# Nanobody mutations against a putative effector protein from Ceratobasidium theobromae

Target sequence: MQLINFLAFVGTSFLALGGVQAAENFRATCKDIKLKSNTVLQASCQKADGKYSSSSLDLNKCIVNNNWKLQCQANGNFGNSCRNCSYQDFGALYCYCDPGSNFASINLDTCIGNNNGQLFCFL

Starting nanobody, numbered sequentially along the chain: QVQLQESGGGLVQAGGSLRLSCTVSGRISRYSLLGWFRQAAGKGREFVAAMTLASGKTYHTDSVKGRFTISKDSAKNTMYLQMNSLKPEDTAVYYCAHQDIRYYSSFHDDIQNWGQGTQVTVSS

Co-folded model of the target and the binder:
């Protein structure tokens, strides 16, 4: 009989403090955040090992435009009716949206998370 | 409670200028978006301009860009809309608006606070 109990403790310690919390909180663990092509969020996001990786997310997968109310919704395709979008440092997305090209906003921290270095829709 | 009070509206000739003021009472955070909307008779309320409190970035609708300037005086808790080169189509009731982006997801439907409005009339 050999040393069997030592290996079990190593595995469990990494599970307790592993990946990034799935939350409306991507800004807590991501940096260099920017918007490209009107709808694509780009960021450098922290992995479980503490290192950063580049990630991109098409926000059409996460956001709907409901009469200038931007909401978290799977495959909401807000980009079909919103244009001239911009990202602000505190997590706001600002666009001009149909009908009538009105100003619309959403706090992206409510819809976007980081899972081990990858941006994802938190729905 | 946050309260907004507009002033500075009135009658002006085309080509003229007005400065609207919005005095903010109560506490607002650095996450605030302050803005101006307008509503012409028989039309929906439309966005005019906004300013982020944290970074001071400003946004203007295309029809007023280059003519209207949003600004603030932090010492007086007052936001301004300087309106130059006024046209008859700028005639509307102008509303000051506030939202704290942390608590609300949509600017248009989730405005926390509106002023009562001030009439701007531009004669030809």
């Amino acid at each position: 009989m050999q040393l069997i109990n030592f290996l079990a403790f190593v595995g469990t310690s990494f599970l307790a403090l592993g990946g990034v919390q799935a939350a409306e909180n991507f800004r807590a663990t991501c940096k260099d955040i920017k918007l490209k092509s009107n709808t694509v969020l780009q960021a450098s996001c922290q992995k479980a090992d503490g290192k950063y990786s580049s990630s991109s997310l098409d926000l059409n997968k996460c956001i709907v435009n409901n009469n200038w109310k931007l909401q978290c919704q799977a495959n909401g395709n807000f980009g079909n009716s919103c244009r001239n979008c911009s990202y602000q440092d505190f997590g706001a997305l600002y666009c001009y949206c149909d009908p009538g090209s009105n100003f619309a906003s959403i706090n992206l921290d409510t819809c976007i998370g980081n899972n081990n270095g990858q941006l994802f829709c938190f729905l | 409670q946050v309260q907004l009070q507009e002033s500075g509206g009135g009658l002006v000739q085309a080509g003229g200028s007005l400065r609207l003021s919005c005095t903010v009472s109560g506490r607002i955070s650095r996450y605030s978006l302050l803005g101006w909307f307008r509503q012409a008779a028989g039309k929906g309320r439309e966005f005019v301009a906004a300013m982020t409190l944290a970074s001071g970035k400003t946004y203007h609708t295309d029809s007023v860009k280059g003519r209207f300037t949003i600004s603030k005086d932090s010492a007086k808790n007052t936001m301004y809309l300087q309106m130059n080169s006024l046209k008859p189509e700028d005639t509307a009731v102008y509303y000051c608006a506030h939202q704290d982006i942390r608590y609300y997801s949509s600017f248009h439907d989730d405005i926390q606070n509106w002023g009562q409005g001030t009439q701007v009339t531009v004669s030809s």

All structures and effects on binding described here come from a structure prediction model, not from experiments.

## CDR2 and the CDR3 edge

The first mutant is Y59R/F107M. Binder Y59, in CDR2, hydrogen-bonds to target Q88 and rests against Y94, while binder F107, in CDR3, lies on target F103 and bonds through its backbone to target S105. The calculation disfavors the pair and cannot place the mutant reliably. Lost aromatic packing may be responsible, at either position.

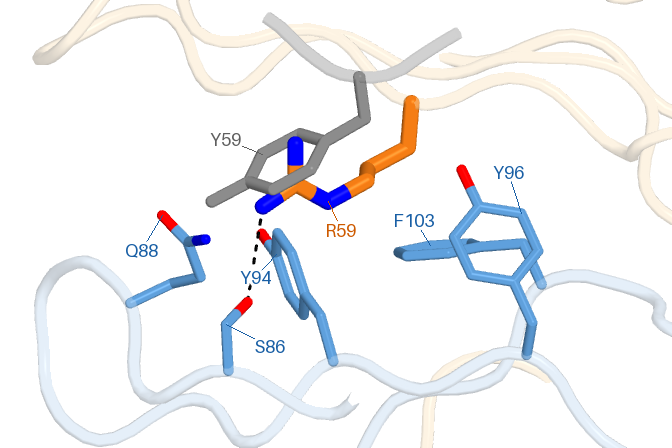
Y59R near target Q88, Y94 and Y96, with the old side chain gray, the new one orange and target residues blue. Each close-up shows one of several predicted models, with close polar atoms joined by dashes; only those that persist from model to model count as bonds in the text.

Y59M/S106K, also made from the starting design, changes the same tyrosine along with CDR3 S106, which hydrogen-bonds to the backbone of target W68 and touches K69. This mutant is strongly disfavored. Its pose is uncertain, but methionine lacks the tyrosine's ring and hydroxyl, and the new lysine could repel target K69.

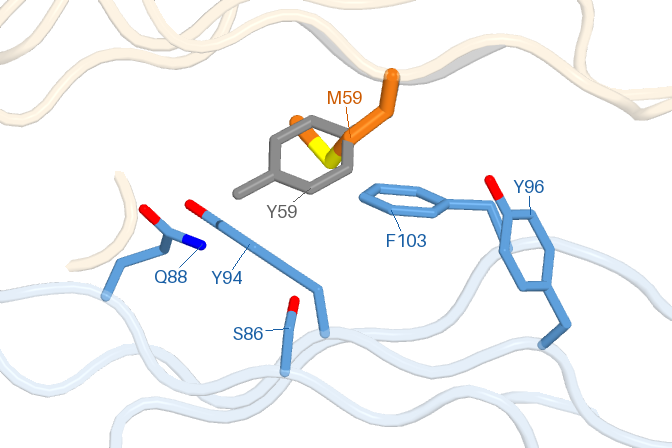
Y59M laid onto the earlier pose, near target Q88, Y94 and Y96.

S105N alters a CDR3 serine that only grazes target L70, S105, I106 and N107. It is favored by the calculation and becomes the running best. The asparagine brushes target S105, I106, N107 and T110, and binder A50 gains contact with target F103. Such light local contacts explain little, so the benefit may lie in how the nanobody settles.

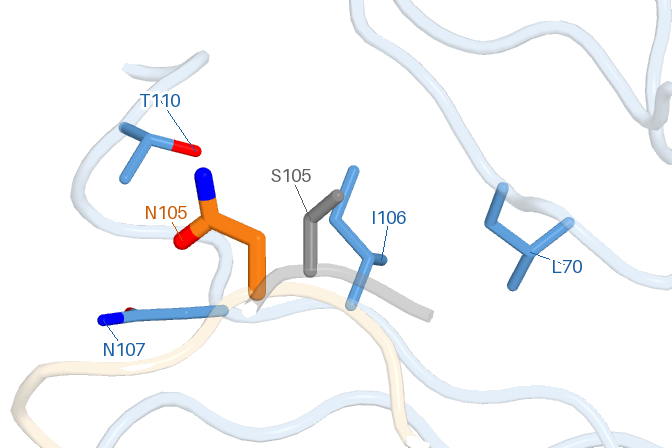
Binder S105N beside target L70, I106, N107 and T110.

## Loops around target F90, Y94 and F103

In L33A/I101E, the original CDR1 leucine sits against target Y94 and F103, and the CDR3 isoleucine meets target F90 and A92, with a backbone hydrogen bond to N107. The calculation strongly disfavors the combination. No dependable pose emerges; alanine may leave a gap, and glutamate would bring charge to a largely nonpolar patch.

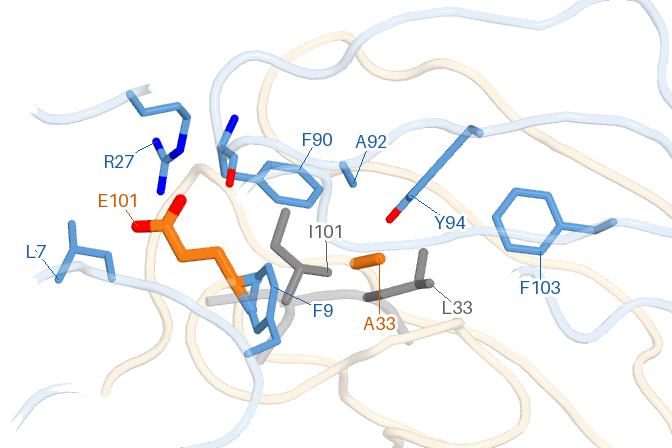
L33A/I101E with target F90, A92, Y94 and F103.

L33T changes only the leucine that touches target Y94 and F103. This mutation is favored and joins S105N in the running best. Threonine keeps the F103 contact. Elsewhere, binder R30 forms a salt bridge with target D89, binder T52 reaches target F103, and binder T61 hydrogen-bonds to the backbone of target G100. The smaller side chain may let its neighbors approach more closely.

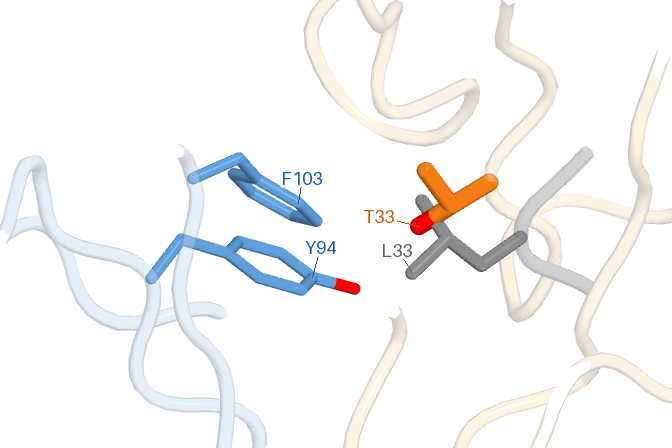
L33T next to target Y94 and F103.

H108R replaces a CDR3 histidine that contacts target W68 and N102 and hydrogen-bonds to the F103 backbone. It is strongly disfavored. Arginine reaches the same residues and new hydrogen bonds appear, but binder T33 and T52 lose their packing with target F103, and framework F47 loses target N102. That packing may matter more than the added bonds.

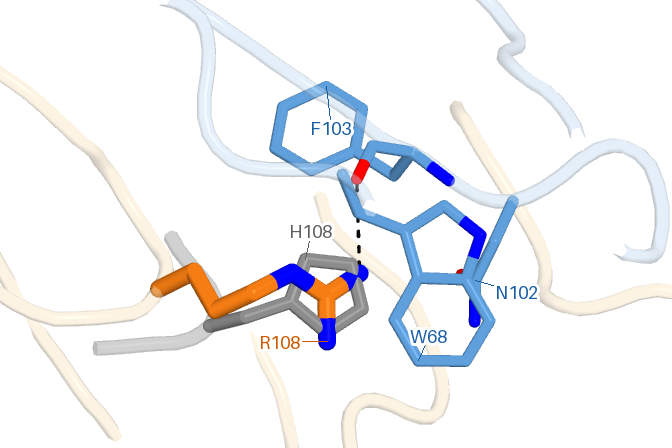
H108R among target W68, N102 and F103.

I101N/D109K changes two CDR3 residues: I101, now nestled among target F90, A92, Y94 and I106, and D109, which skims target K69. The calculation weighs heavily against this mutant and leaves its placement unresolved. Either a polar group in the hydrophobic patch or a positive charge near K69 could be the cause.

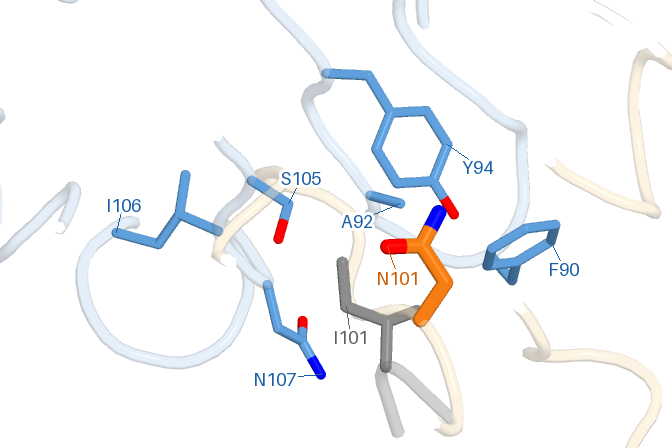
I101N laid onto the earlier pose, near target F90, A92, Y94 and I106.

I101L swaps the same isoleucine, with the same target neighbors, for its isomer. It too is strongly disfavored. There is no trustworthy pose to explain why, though the result suggests that the site needs isoleucine's branching as well as its hydrophobicity.

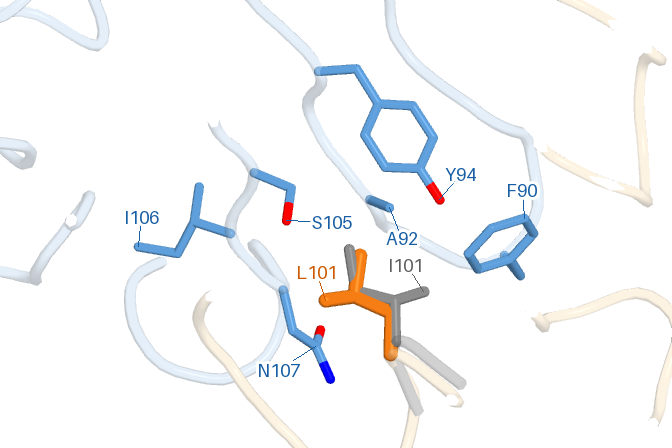
I101L with target F90, A92, Y94 and I106.

Y31L replaces a CDR1 tyrosine lying against target F90. The calculation disfavors it by a wide margin. Leucine still touches F90, and binder S55 and Y59 gain hydrogen bonds to target Q88, but binder F47, T52 and T61 lose contacts with target N102, F103 and G100, respectively. Removing the ring may shift the whole nanobody.

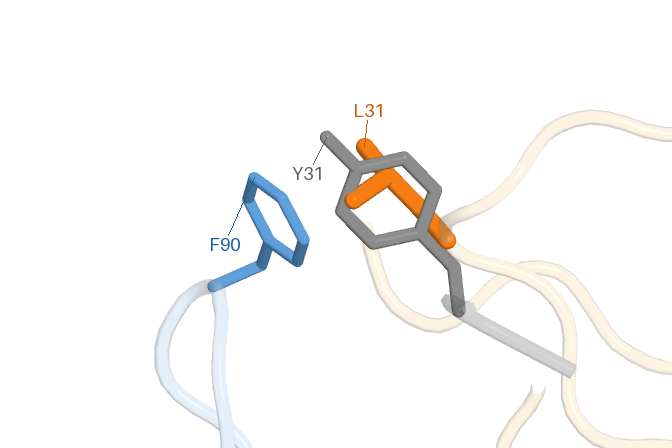
Y31L beside target F90.

S106F puts an aromatic ring in place of the CDR3 serine that touches target K69. This mutant is strongly disfavored. The phenylalanine lies on target F103 and makes a backbone hydrogen bond to target S105, while binder T33 and T52 lose F103 and binder F47 loses target N102. The new contact seems to come at the expense of more useful ones.

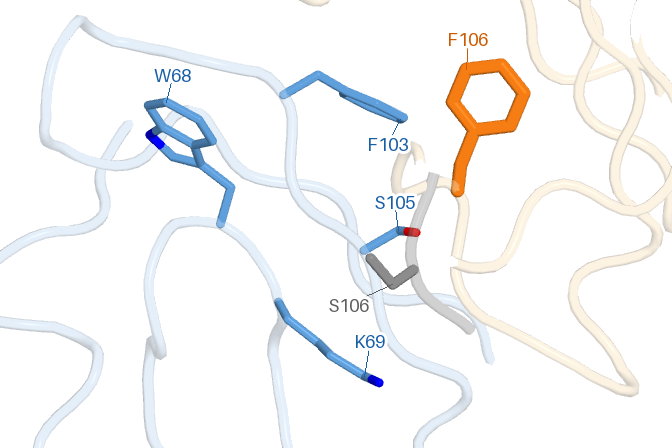
S106F with target W68, K69, F103 and S105.

## The target's strand face and its borders

T52F/Y59M changes two CDR2 residues. Binder T52 contacts target Y94 and F103, and binder Y59 now lies against target Y96 and F103 while hydrogen-bonding to S86. The calculation strongly disfavors the pair and finds no convincing arrangement. Phenylalanine may crowd the aromatic cluster, or methionine may fill the tyrosine's place poorly.

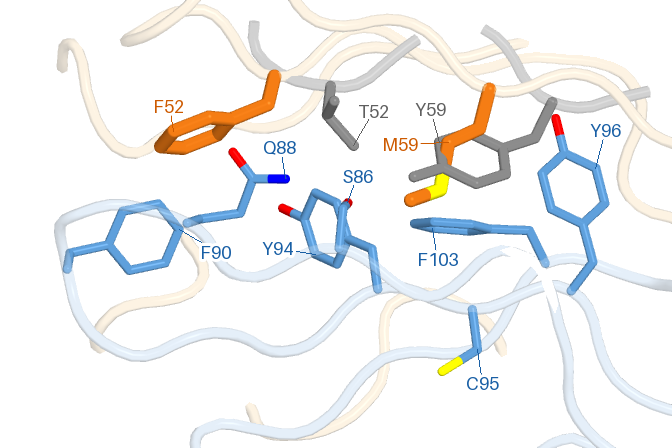
T52F/Y59M near target S86, Y94, Y96 and F103.

I101Y sets a larger, aromatic residue where isoleucine meets target F90, A92, Y94 and I106. It is heavily disfavored, and its contacts cannot be read with confidence. Taken with the leucine mutant, this points to a site that is selective about shape.

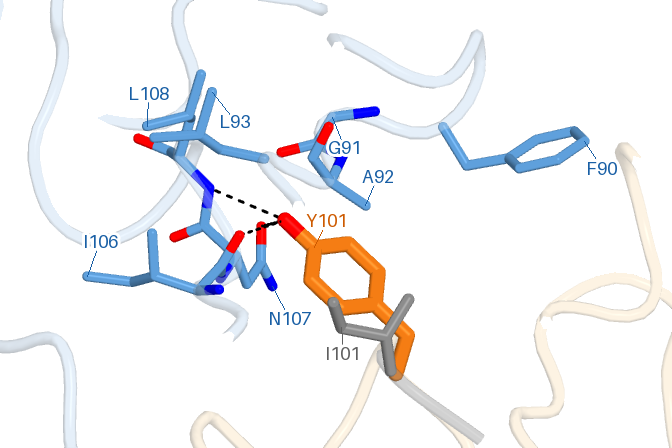
I101Y near target F90, A92, I106 and N107.

A50P/Y59K alters CDR2 A50, which touches target F103, and the tyrosine that meets target S86, Y96 and F103. The calculation comes down firmly against it, with no reliable pose. Proline could distort the binder's strand, and lysine offers no flat surface to the target's rings. Since Y59 is never mutated alone, its share of the loss is unknown.

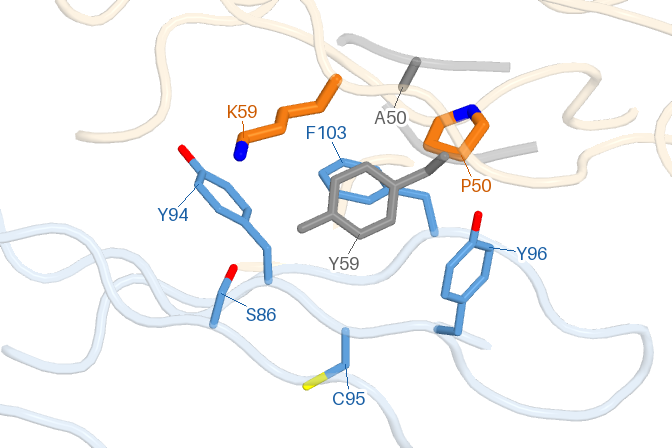
A50P/Y59K laid onto the earlier pose, near target S86, Y96 and F103.

D109P replaces the CDR3 aspartate that makes only glancing contact with target K69. It is strongly disfavored, and the mutant's position is uncertain. So light a contact hardly explains the loss; proline may instead restrict a backbone shape that the loop needs.

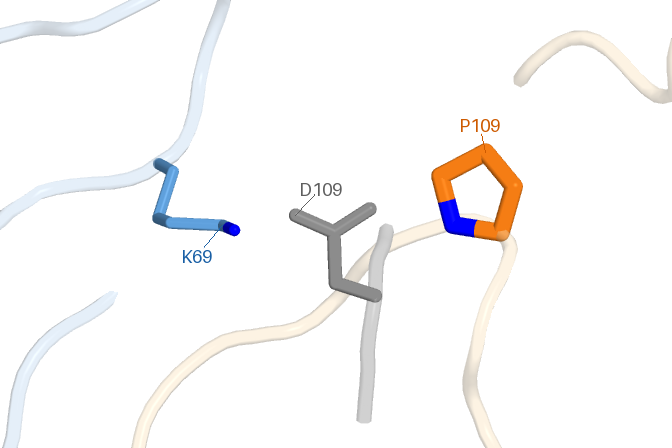
D109P laid onto the earlier pose, beside target K69.

Y31V exchanges the CDR1 tyrosine on target F90 for a short, branched residue. The calculation disfavors it. Valine keeps contact with F90, but binder R30 and A54 lose theirs, and binder Y59 loses its bond to target S86. As with leucine, new hydrogen bonds to target Q88 apparently do not make up for the missing ring.

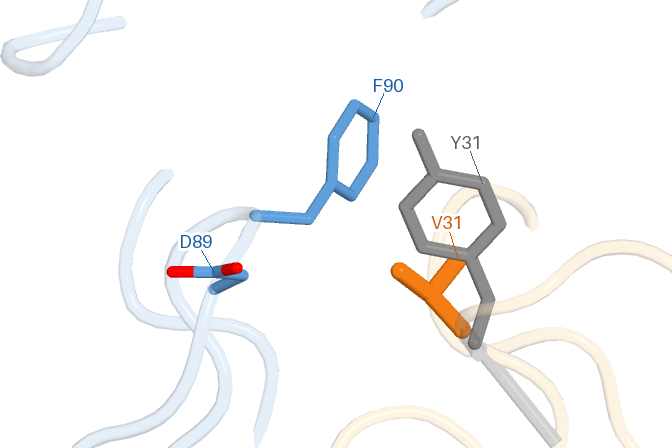
Y31V near target D89 and F90.

## CDR3 along target W68 to Q71

S106G/H108R removes the serine side chain that touches target K69 and replaces the histidine that meets target W68, N102 and F103. The calculation strongly favors this mutant, and both mutations join the running best. G106 makes a backbone hydrogen bond to target Q71, while R108 has no lasting target contact. Binder D62, Q99 and I101 gain contacts with target G100, S105 and N107, respectively, although I101 leaves target Y94.

Because H108R alone is strongly disfavored, glycine appears to make the difference, perhaps by letting CDR3 bend into a new shape. S106G is not tried alone, so whether arginine helps in that shape is unknown.

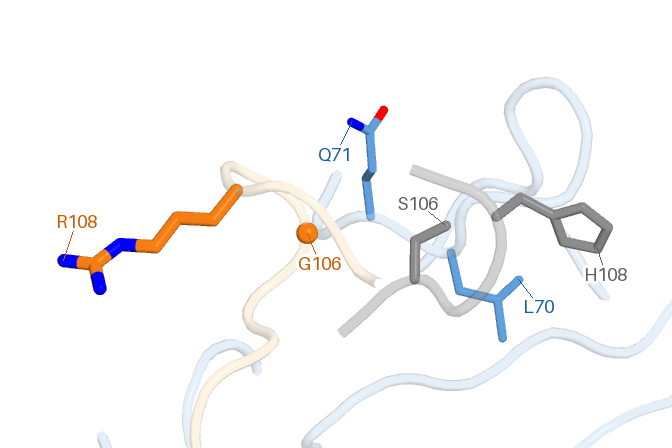
S106G/H108R near target L70 and Q71, with the old binder laid onto the new pose.

Y104N/D110W changes CDR3 Y104, which hydrogen-bonds to the backbone of target L70 and leans on I106, and CDR3 D110, which forms a salt bridge with target K69. The pair is strongly disfavored. N104 hydrogen-bonds to target S105 and N107, and W110 lies on target F103, while binder T52 loses F103 and binder D62 loses target G100. Giving up the original anchors, or intruding on F103, may account for the loss.

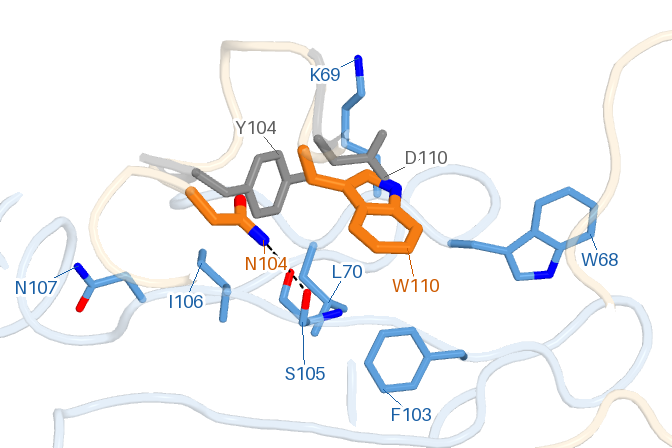
Y104N/D110W with target K69, L70, F103, S105, I106 and N107.

## The whole interface

The overall best design carries L33T/S105N/S106G/H108R. It is strongly favored over the start, and its interface is predicted with confidence.

Final sequence: QVQLQESGGGLVQAGGSLRLSCTVSGRISRYSTLGWFRQAAGKGREFVAAMTLASGKTYHTDSVKGRFTISKDSAKNTMYLQMNSLKPEDTAVYYCAHQDIRYYNGFRDDIQNWGQGTQVTVSS

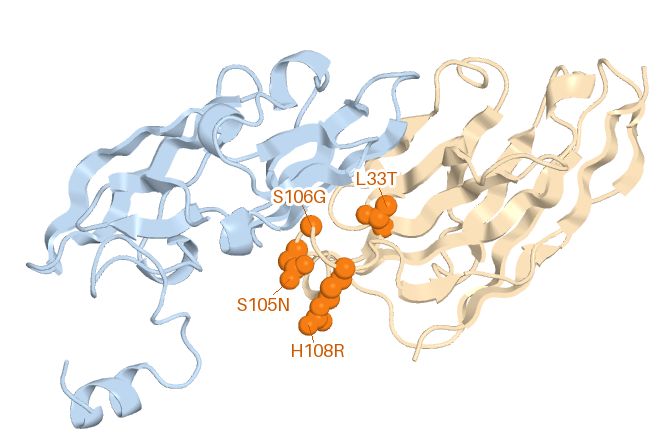
The final complex, with the target pale blue, the binder pale orange and the side chains that differ from the start as orange spheres.

The predictions favor a binder that fits closely around target F90 and F103. At F90, they prefer tyrosine at binder position 31 and isoleucine at 101, with binder R30 pairing with target D89 alongside. Target F103 is enclosed by the binder's small T33, A50 and T52 and aromatic F47 and Y59. Polar contacts line the edges: binder H60, T61 and D62 bond to target Y96 and the G100 to N102 stretch, while binder Y104, G106 and D110 hold target L70, Q71 and K69, respectively. In CDR3, asparagine is favored at 105, as is glycine at 106 when paired with arginine at 108.

The predictions argue against reshaping binder I101, putting aliphatic residues at 31, or introducing proline at 109 or phenylalanine at 106. Every mutant that replaces Y59 is also disfavored, though always with a second mutation. Extra hydrogen bonds to target Q88 are a poor trade when the existing packing around F90 or F103 is lost.